# A helical minibinder against the toxin CcdB

The target is the toxin CcdB from Devosia, possibly a single domain of it, and the binder is an 84-residue helical miniprotein. Every structure and effect described here comes from computational prediction, and none has been confirmed by experiment.

Target sequence: MARYDVRSSADGYLYVEVQADILDQLNTRVVIPLMSLDVAPVPAGRLNPIIRVADVPLSLVTQYLAAVRASTLGPVVGSVAHEQDRISLALDMLLKGY

Starting design: EDLKKMSRAELYALFREKHPNGMAVMRAEYKEYPGIELTPMTDEQIDEFLDGLTEKQWAAIRNDKEVFLSVAAQILALAALASQ

The predicted pose of the binder on its target:
């Protein structure tokens, strides 16, 4: 399991893992959903960058960040590590808020 | 911002400071995502989580801002898990 891996799920959504690898000993995983533009909330600037997975544009819905058990995640379908600066900025915006 | 120079107590305080900021953003935006109730962690709960980290994990936090952000995100994410 690697940070910035994209996982599928039985619910049909894609999730980006944002948990640092040094934290893999924890019981949970931190994920952010990648949602199609037709179902995602209206993007809020840099909080919700558009990230392409397999050439499909998806919204990173950073405010829907959640902890899930690793067993609920499906297989890795890709990686968005090349977007790490944008994802890190979105997390920084979430955590600073104002 | 220079995590290498901060005392452990300063790092604890920084994590506590980040949590209400994240909760405020999530509450403002989360209302469009049904079925999840957000319960902020108290300072004591945050400290308890941080007390569980190993010295290797603390070293990683000090040397990599991305690890710091991931730990802060973990604390924030637990507020969503606890409500499920």
């Amino acid at each position: 399991m690697a940070r910035y891996d994209v996982r599928s799920s039985a619910d049909g959504y894609l999730y980006v893992e944002v948990q640092a690898d040094i934290l893999d000993q924890l019981n949970t995983r931190v994920v952010i959903p990648l949602m199609s533009l037709d179902v995602a909330p209206v993007p809020a600037g840099r909080l919700n960058p558009i990230i392409r997975v397999a050439d499909v544009p998806l919204s990173l819905v950073t405010q829907y960040l959640a902890a899930v058990r690793a067993s609920t995640l499906g297989p890795v379908v890709g990686s968005v590590a090349h977007e790490q600066d944008r994802i890190s900025l979105a997390l920084d915006m979430l955590l600073k808020g104002y | 911002e220079d995590l290498k120079k901060m005392s452990r107590a300063e790092l604890y305080a920084l994590f506590r400071e980040k949590h209400p900021n994240g909760m405020a953003v999530m509450r403002a935006e989360y209302k469009e995502y049904p079925g999840i109730e957000l319960t902020p962690m108290t300072d004591e709960q945050i400290d308890e989580f941080l007390d569980g980290l190993t010295e290797k994990q603390w070293a990683a936090i000090r040397n990599d801002k991305e690890v710091f952000l991931s730990v802060a995100a973990q604390i924030l994410a637990l507020a969503a898990l606890a409500s499920q």

The binder engages mainly through helices 1 and 4. Helix 1 lies along target residues L94 to G97 and reaches the target loop bearing Q63 and Y64. Helix 4 runs from target R3 and S88, past the target's V18 to A20 segment, to a nonpolar patch around target V30, L65 and A67. Helices 2 and 3 touch the target loop spanning I22 to L26. Each round is compared with the current lead, which at first is this design.

## Round 1: A72H

The A72H variant looks like a large step backward in predicted binding. Binder A72, on helix 4, rests against target L95, whereas the histidine variant has no reliable docked pose. A bulky, polar ring probably fits poorly where a methyl group meets a leucine.

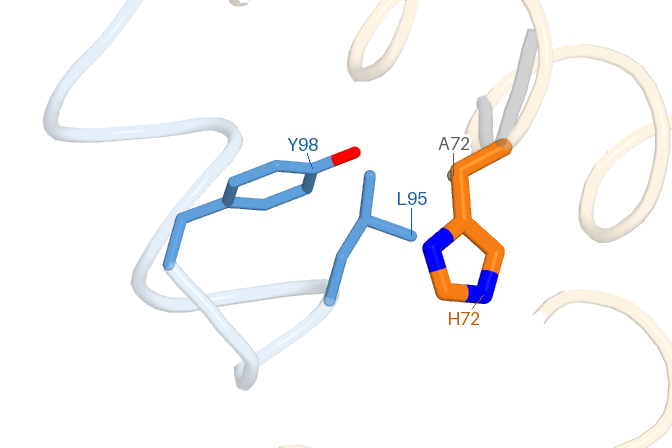
A72H near target L95 and Y98, with the old side chain in gray, the new one in orange and target residues in blue. These views use one predicted model apiece and draw its polar contacts as dashes; the text counts only contacts that most of the models share.

## Round 2: Y30N

Once Y30N is introduced, the modelled interaction weakens. The tyrosine on helix 1 lies against target Q63 and Y64, and with asparagine the complex becomes uncertain. The short amide presumably cannot replace the ring's broad surface.

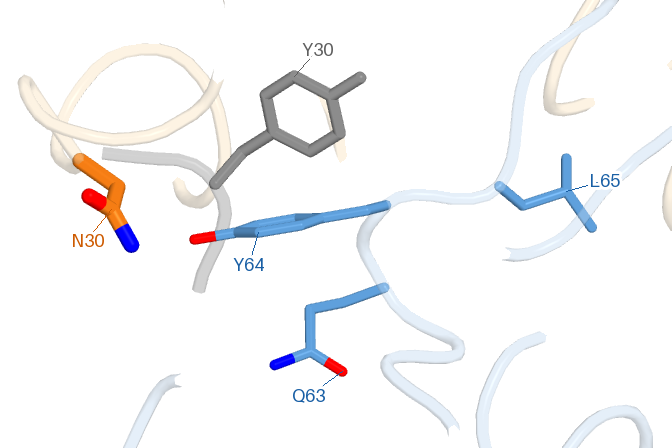
Y30N, overlaid on the earlier pose, with target Q63, Y64 and L65.

## Round 3: A24L/V25F

Against the current lead, A24L/V25F is predicted to be far worse. On helix 1, A24 has no persistent target contact, while V25 nestles against target L94 and G97. The variant cannot be placed with confidence. Crowding by phenylalanine is plausible, but the two substitutions are not tested separately.

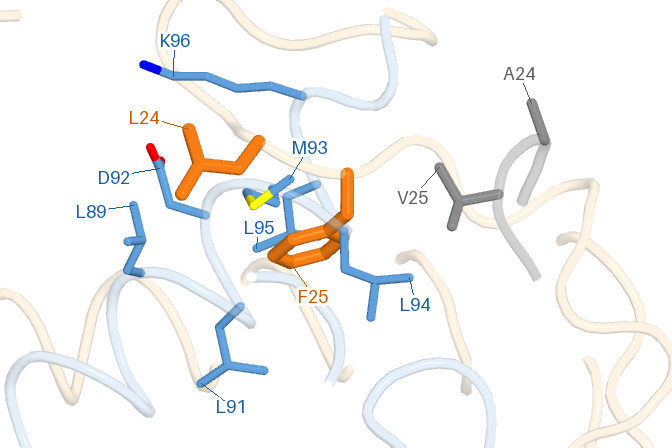
A24L/V25F, overlaid on the earlier pose, near target L91 to K96.

## Round 4: G22L

What G22L does is sharply reduce predicted binding. Binder G22 forms a backbone-to-backbone hydrogen bond with target L94, and the leucine variant finds no dependable pose. Having no side chain probably lets helix 1 approach more closely than leucine allows.

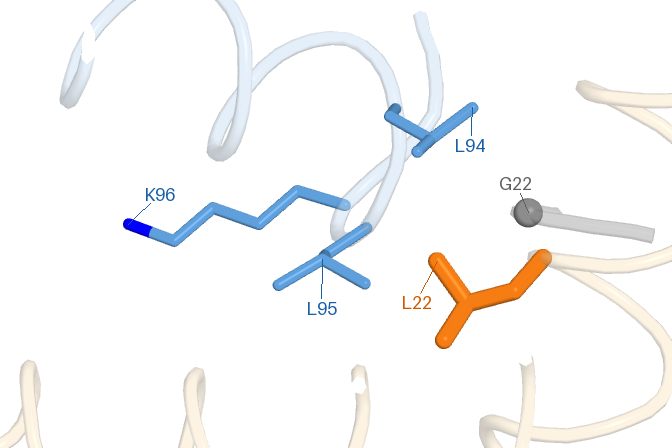
G22L beside target L94, L95 and K96.

## Round 5: E66Q

In the calculations, E66Q is affinity-reducing. Binder E66, on helix 4, makes a salt bridge and a backbone hydrogen bond with target R3, and also hydrogen-bonds to target S88. Glutamine keeps the shape without the charge, and the pose becomes doubtful, suggesting that an acid suits this site.

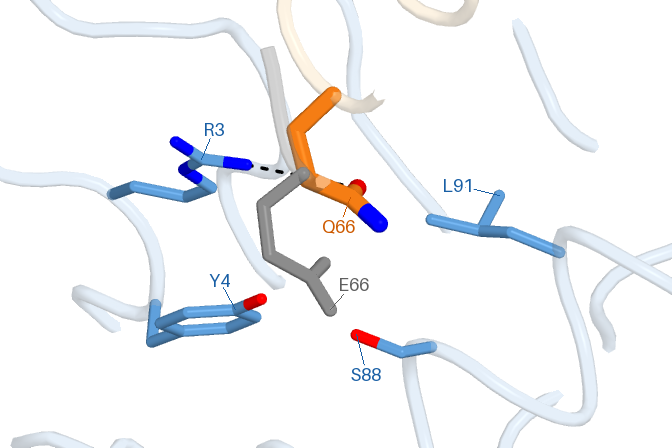
E66Q with target R3, Y4, S88 and L91.

## Round 6: Y33F/A60G

The Y33F/A60G variant looks like a major setback in the model. Binder Y33 leans on target Y64, and A60, on helix 3, on target I22. No convincing complex emerges after the change. A hydroxyl and a methyl are removed together, and glycine may loosen the helix, so the cause is unresolved.

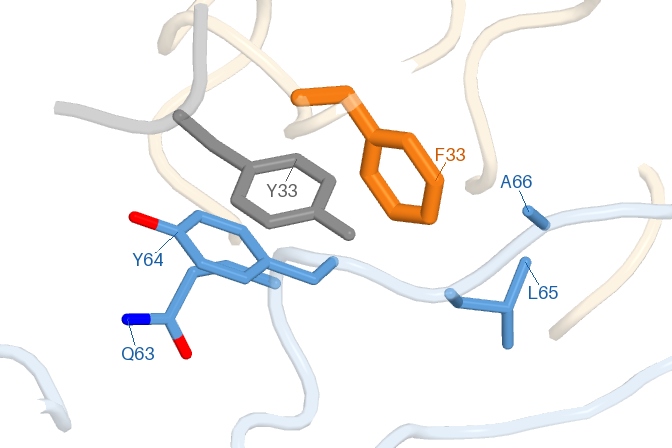
Y33F, overlaid on the earlier pose, with target Q63 to A66.

## Round 7: E66S

With E66S in place, the predicted interaction weakens. The glutamate's links to target R3 and S88 give way to an uncertain pose. Serine, like glutamine, can hydrogen-bond but is neutral, which again points to a role for charge.

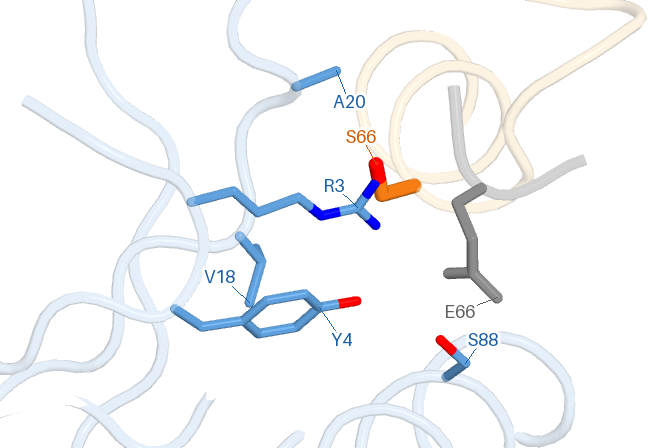
E66S, overlaid on the earlier pose, near target R3, Y4 and S88.

## Round 8: S70E

Relative to the current lead, S70E is computed to be much worse. Binder S70 tucks against target Q19 and A20 and hydrogen-bonds to the backbone of target V18 and A20. The glutamate variant has no trustworthy pose, probably because a long, charged side chain cannot fit so near the target's main chain.

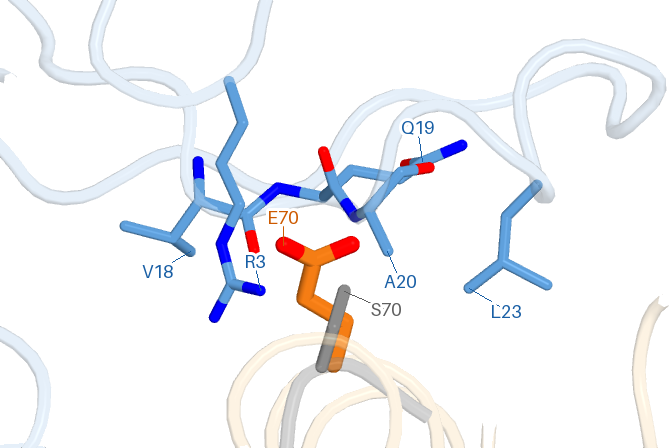
S70E, overlaid on the earlier pose, beside target V18, Q19 and A20.

## Round 9: V71A/L81F

The effect of V71A/L81F is to lower predicted binding. On helix 4, V71 touches target L23 and L81 touches target A67, and the variant's placement is unclear. One nonpolar side chain shrinks while the other grows, and either could spoil the fit.

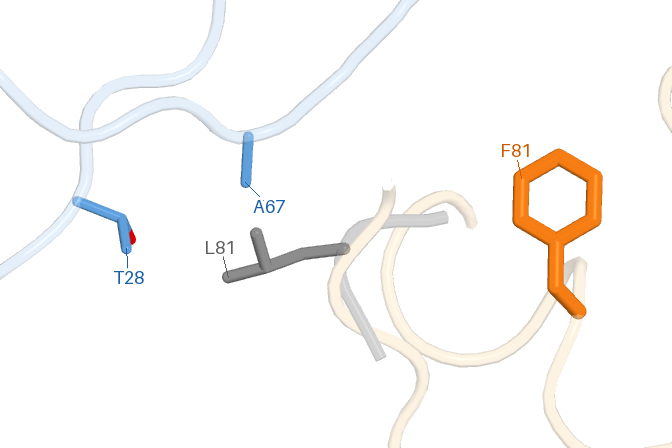
L81F, overlaid on the earlier pose, with target T28 and A67.

## Round 10: Q57S/L69A

Q57S/L69A is predicted to be strongly affinity-reducing. Binder Q57, on helix 3, hydrogen-bonds to the backbone of target I22 and lies against target I22 and L23. Binder L69 only grazes target S88, D92 and L95. The variant docks unreliably. Serine's shorter reach may be responsible, although L69A could contribute.

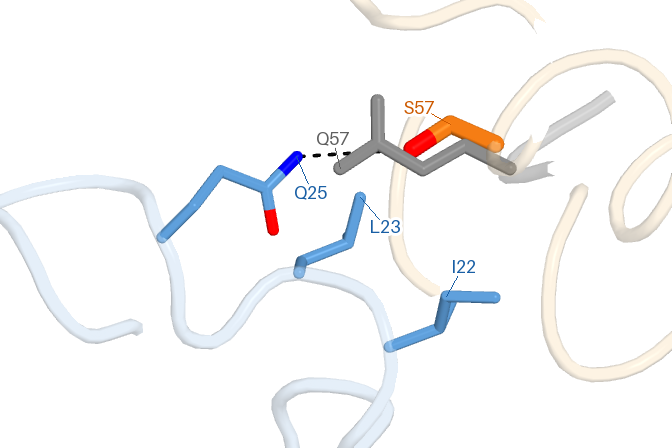
Q57S with target I22, L23 and Q25.

## Round 11: M26F

The M26F variant appears to lose a great deal of predicted binding. Binder M26, on helix 1, rests on target Q63, and phenylalanine leaves no well-defined complex. A flexible chain may adapt to this space where a rigid ring cannot.

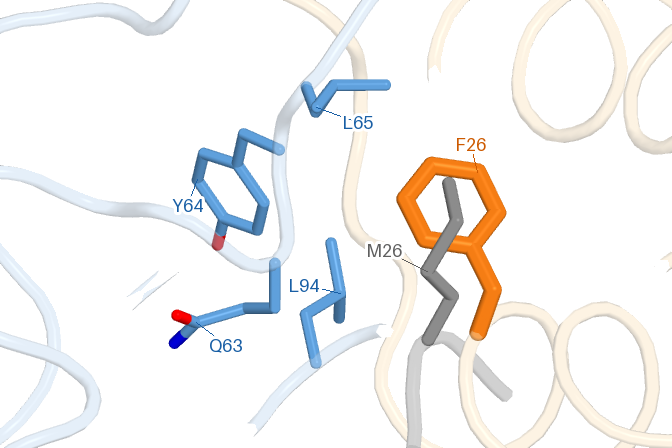
M26F among target Q63, Y64, L65 and L94.

## Round 12: E29P

Once E29P is introduced, the modelled interaction weakens greatly. Binder E29 contacts target Q63, and the proline variant has no credible pose. Proline lacks a backbone amide hydrogen and probably distorts helix 1, so the result says little about the glutamate's charge.

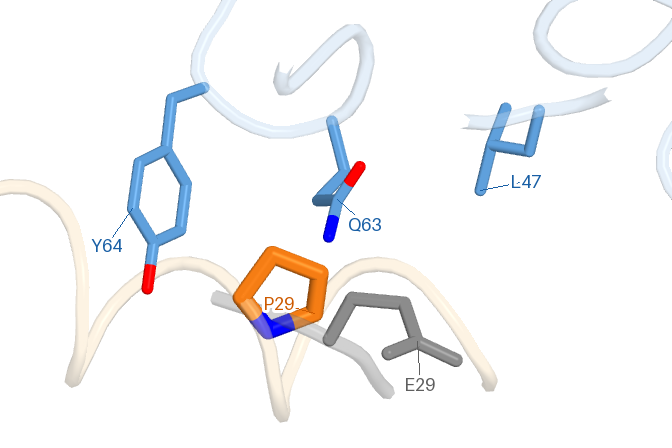
E29P, overlaid on the earlier pose, near target L47, Q63 and Y64.

## Round 13: Y33H

Compared with the current lead, Y33H is predicted to be better, and it is carried forward. The tyrosine lies against target Y64, whereas the histidine has no persistent target contact at this stage. Binder Y30 also loses touch with target Q63, and binder A77 with target L65. These contacts do not explain the gain.

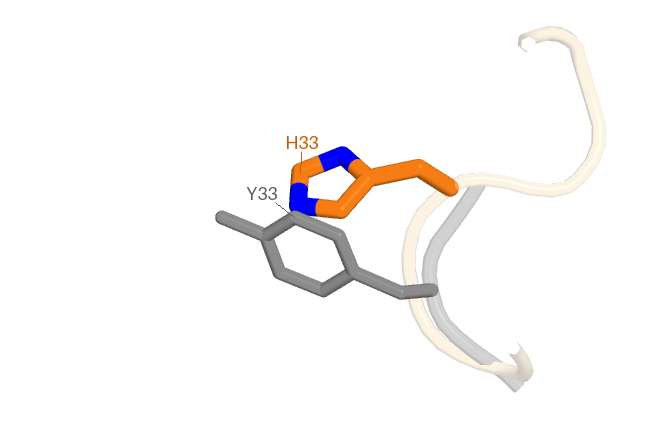
Y33H, with the old binder overlaid on the new pose and no target residue near enough to draw.

## Round 14: K31I/S70G

What K31I/S70G does is cut predicted binding severely. Binder K31 has no lasting target contact, while S70 hydrogen-bonds to the backbone of target V18 and A20. The variant's pose is unresolved. Glycine removes the hydroxyl and may destabilize helix 4, a likely cause, though K31I cannot be excluded.

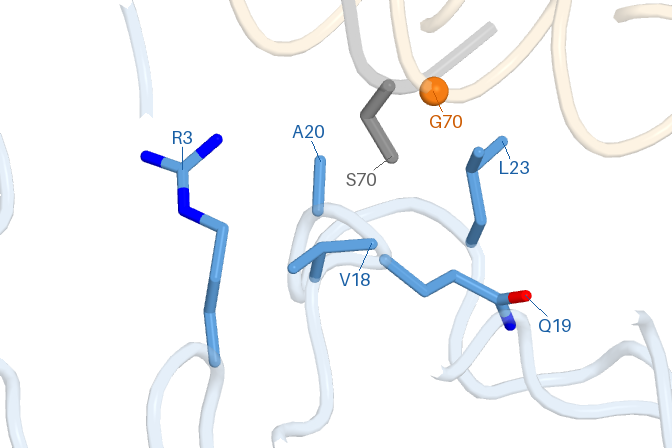
S70G beside target V18, Q19 and A20.

## Round 15: E66D/Q74S

In the model, E66D/Q74S is affinity-enhancing, and the variant becomes the current lead. Binder D66 keeps the hydrogen bonds to target R3 and S88. It gives up the R3 salt bridge and a hydrogen bond that E66 makes to target Y4 in the preceding lead, but it also escapes a close approach to the like-charged target D85. At binder position 74, glutamine's hydrogen bond to target T28 and contact with target V30 are exchanged for a serine hydrogen bond to target Q19.

Elsewhere, binder F49 and L69 gain contact with target L26 and L91, respectively, while binder Q57 and V67 lose contact with target L23 and I22. The salt bridge thus seems dispensable here. A shorter acid may keep useful charge with less repulsion, but neither substitution can be credited alone.

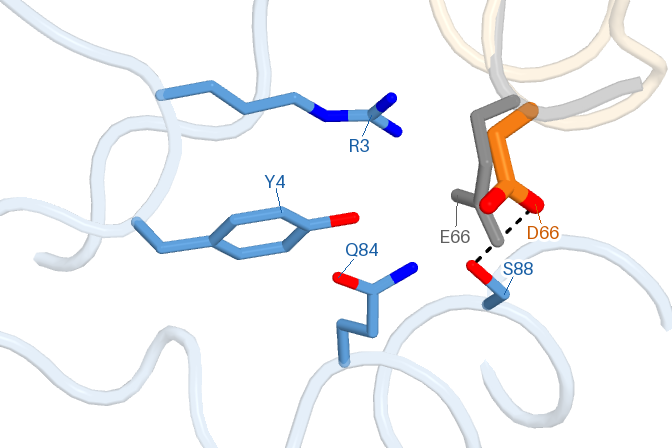
E66D with target R3, Y4, Q84 and S88.

## Round 16: P34F

The P34F variant looks like a large improvement in predicted binding and takes over as the current lead. The proline, at the end of helix 1, has no steady partner on the target, whereas phenylalanine lies against target Y64. Binder Y30 gains contact with that same tyrosine and a hydrogen bond to the backbone of target L65, and binder M26 reaches target L94. The new ring probably completes an aromatic cluster, and removing proline may also help helix 1 settle.

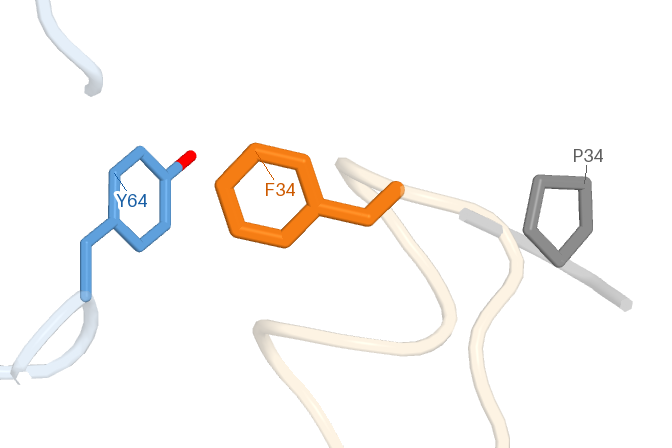
P34F with target Y64, the old binder overlaid on the new pose.

## Round 17: A77I

With A77I introduced, the computed interaction weakens markedly, and the substitution is dropped. Alanine on helix 4 fits against target V30, A66 and A67. Isoleucine keeps these and adds target L65, but binder N21 loses its hydrogen bond to the backbone of target L95, and binder Q57 its bond to target Q25. The extra bulk may wedge the partners apart, gaining a local contact at the expense of distant ones.

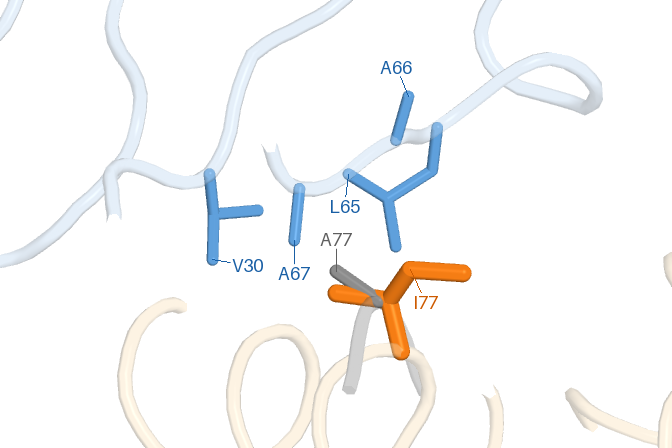
A77I among target V30, L65, A66 and A67.

## Round 18: A72R

Against the current lead, A72R is predicted to be far worse. Alanine sits against target L95, and arginine, like histidine before it, yields no secure pose. Both results suggest that large polar side chains do not fit here.

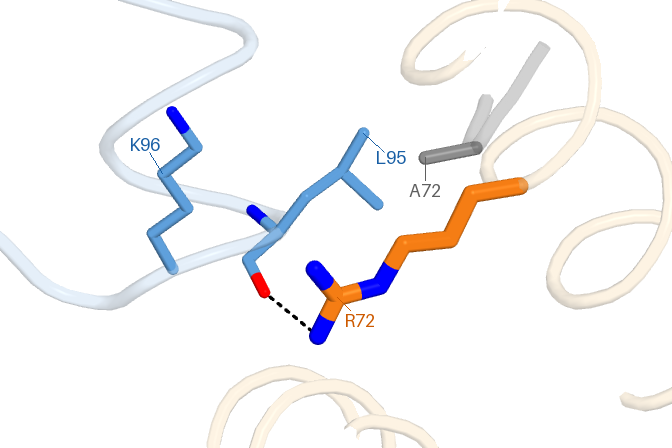
A72R beside target L95 and K96.

## The final design

The best design overall carries Y33H/P34F/E66D/Q74S. It is predicted to bind far better than the start, with a confidently modelled interface.

Final sequence: EDLKKMSRAELYALFREKHPNGMAVMRAEYKEHFGIELTPMTDEQIDEFLDGLTEKQWAAIRNDKDVFLSVAASILALAALASQ

In this complex, binder H33 does reach target Y64, both packing against it and hydrogen-bonding to it. Binder D66 also hydrogen-bonds to target Q84, and binder K65 forms a salt bridge with target D92.

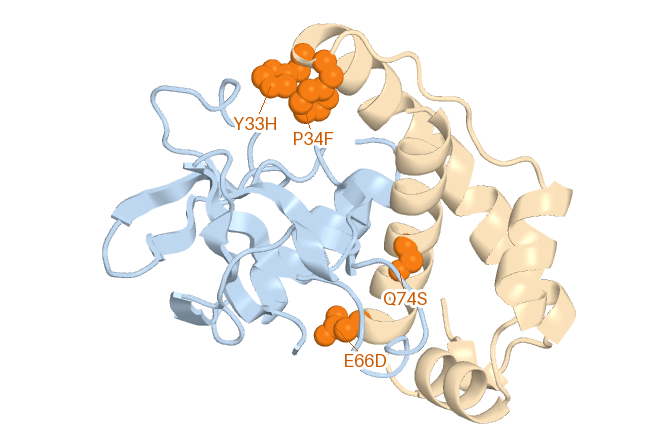
The final complex, with the target in pale blue, the binder in pale orange and the substituted side chains as orange spheres.

## What this target wants from a binder

The predictions favor aromatic side chains around target Y64, supplied by binder Y30, H33 and F34, with F34 giving the largest gain. Along the target's L94 and L95, they favor a close fit from binder G22 and A72, supported by V25, L76 and a flexible M26. Binder position 77 likewise does better with alanine than with isoleucine.

Among polar positions, the models prefer an acid at binder 66, near target R3 and S88, and serine at binder 70 to meet the target backbone. Aspartate at 66 with serine at 74 is favored as a pair. Binder Q57, V71 and L81 appear worth keeping, though they are changed only in double substitutions.

The predictions disfavor added bulk at binder positions 22, 70, 72 and 77, a rigid ring at 26, neutral residues at 66, and proline within the contact face of helix 1.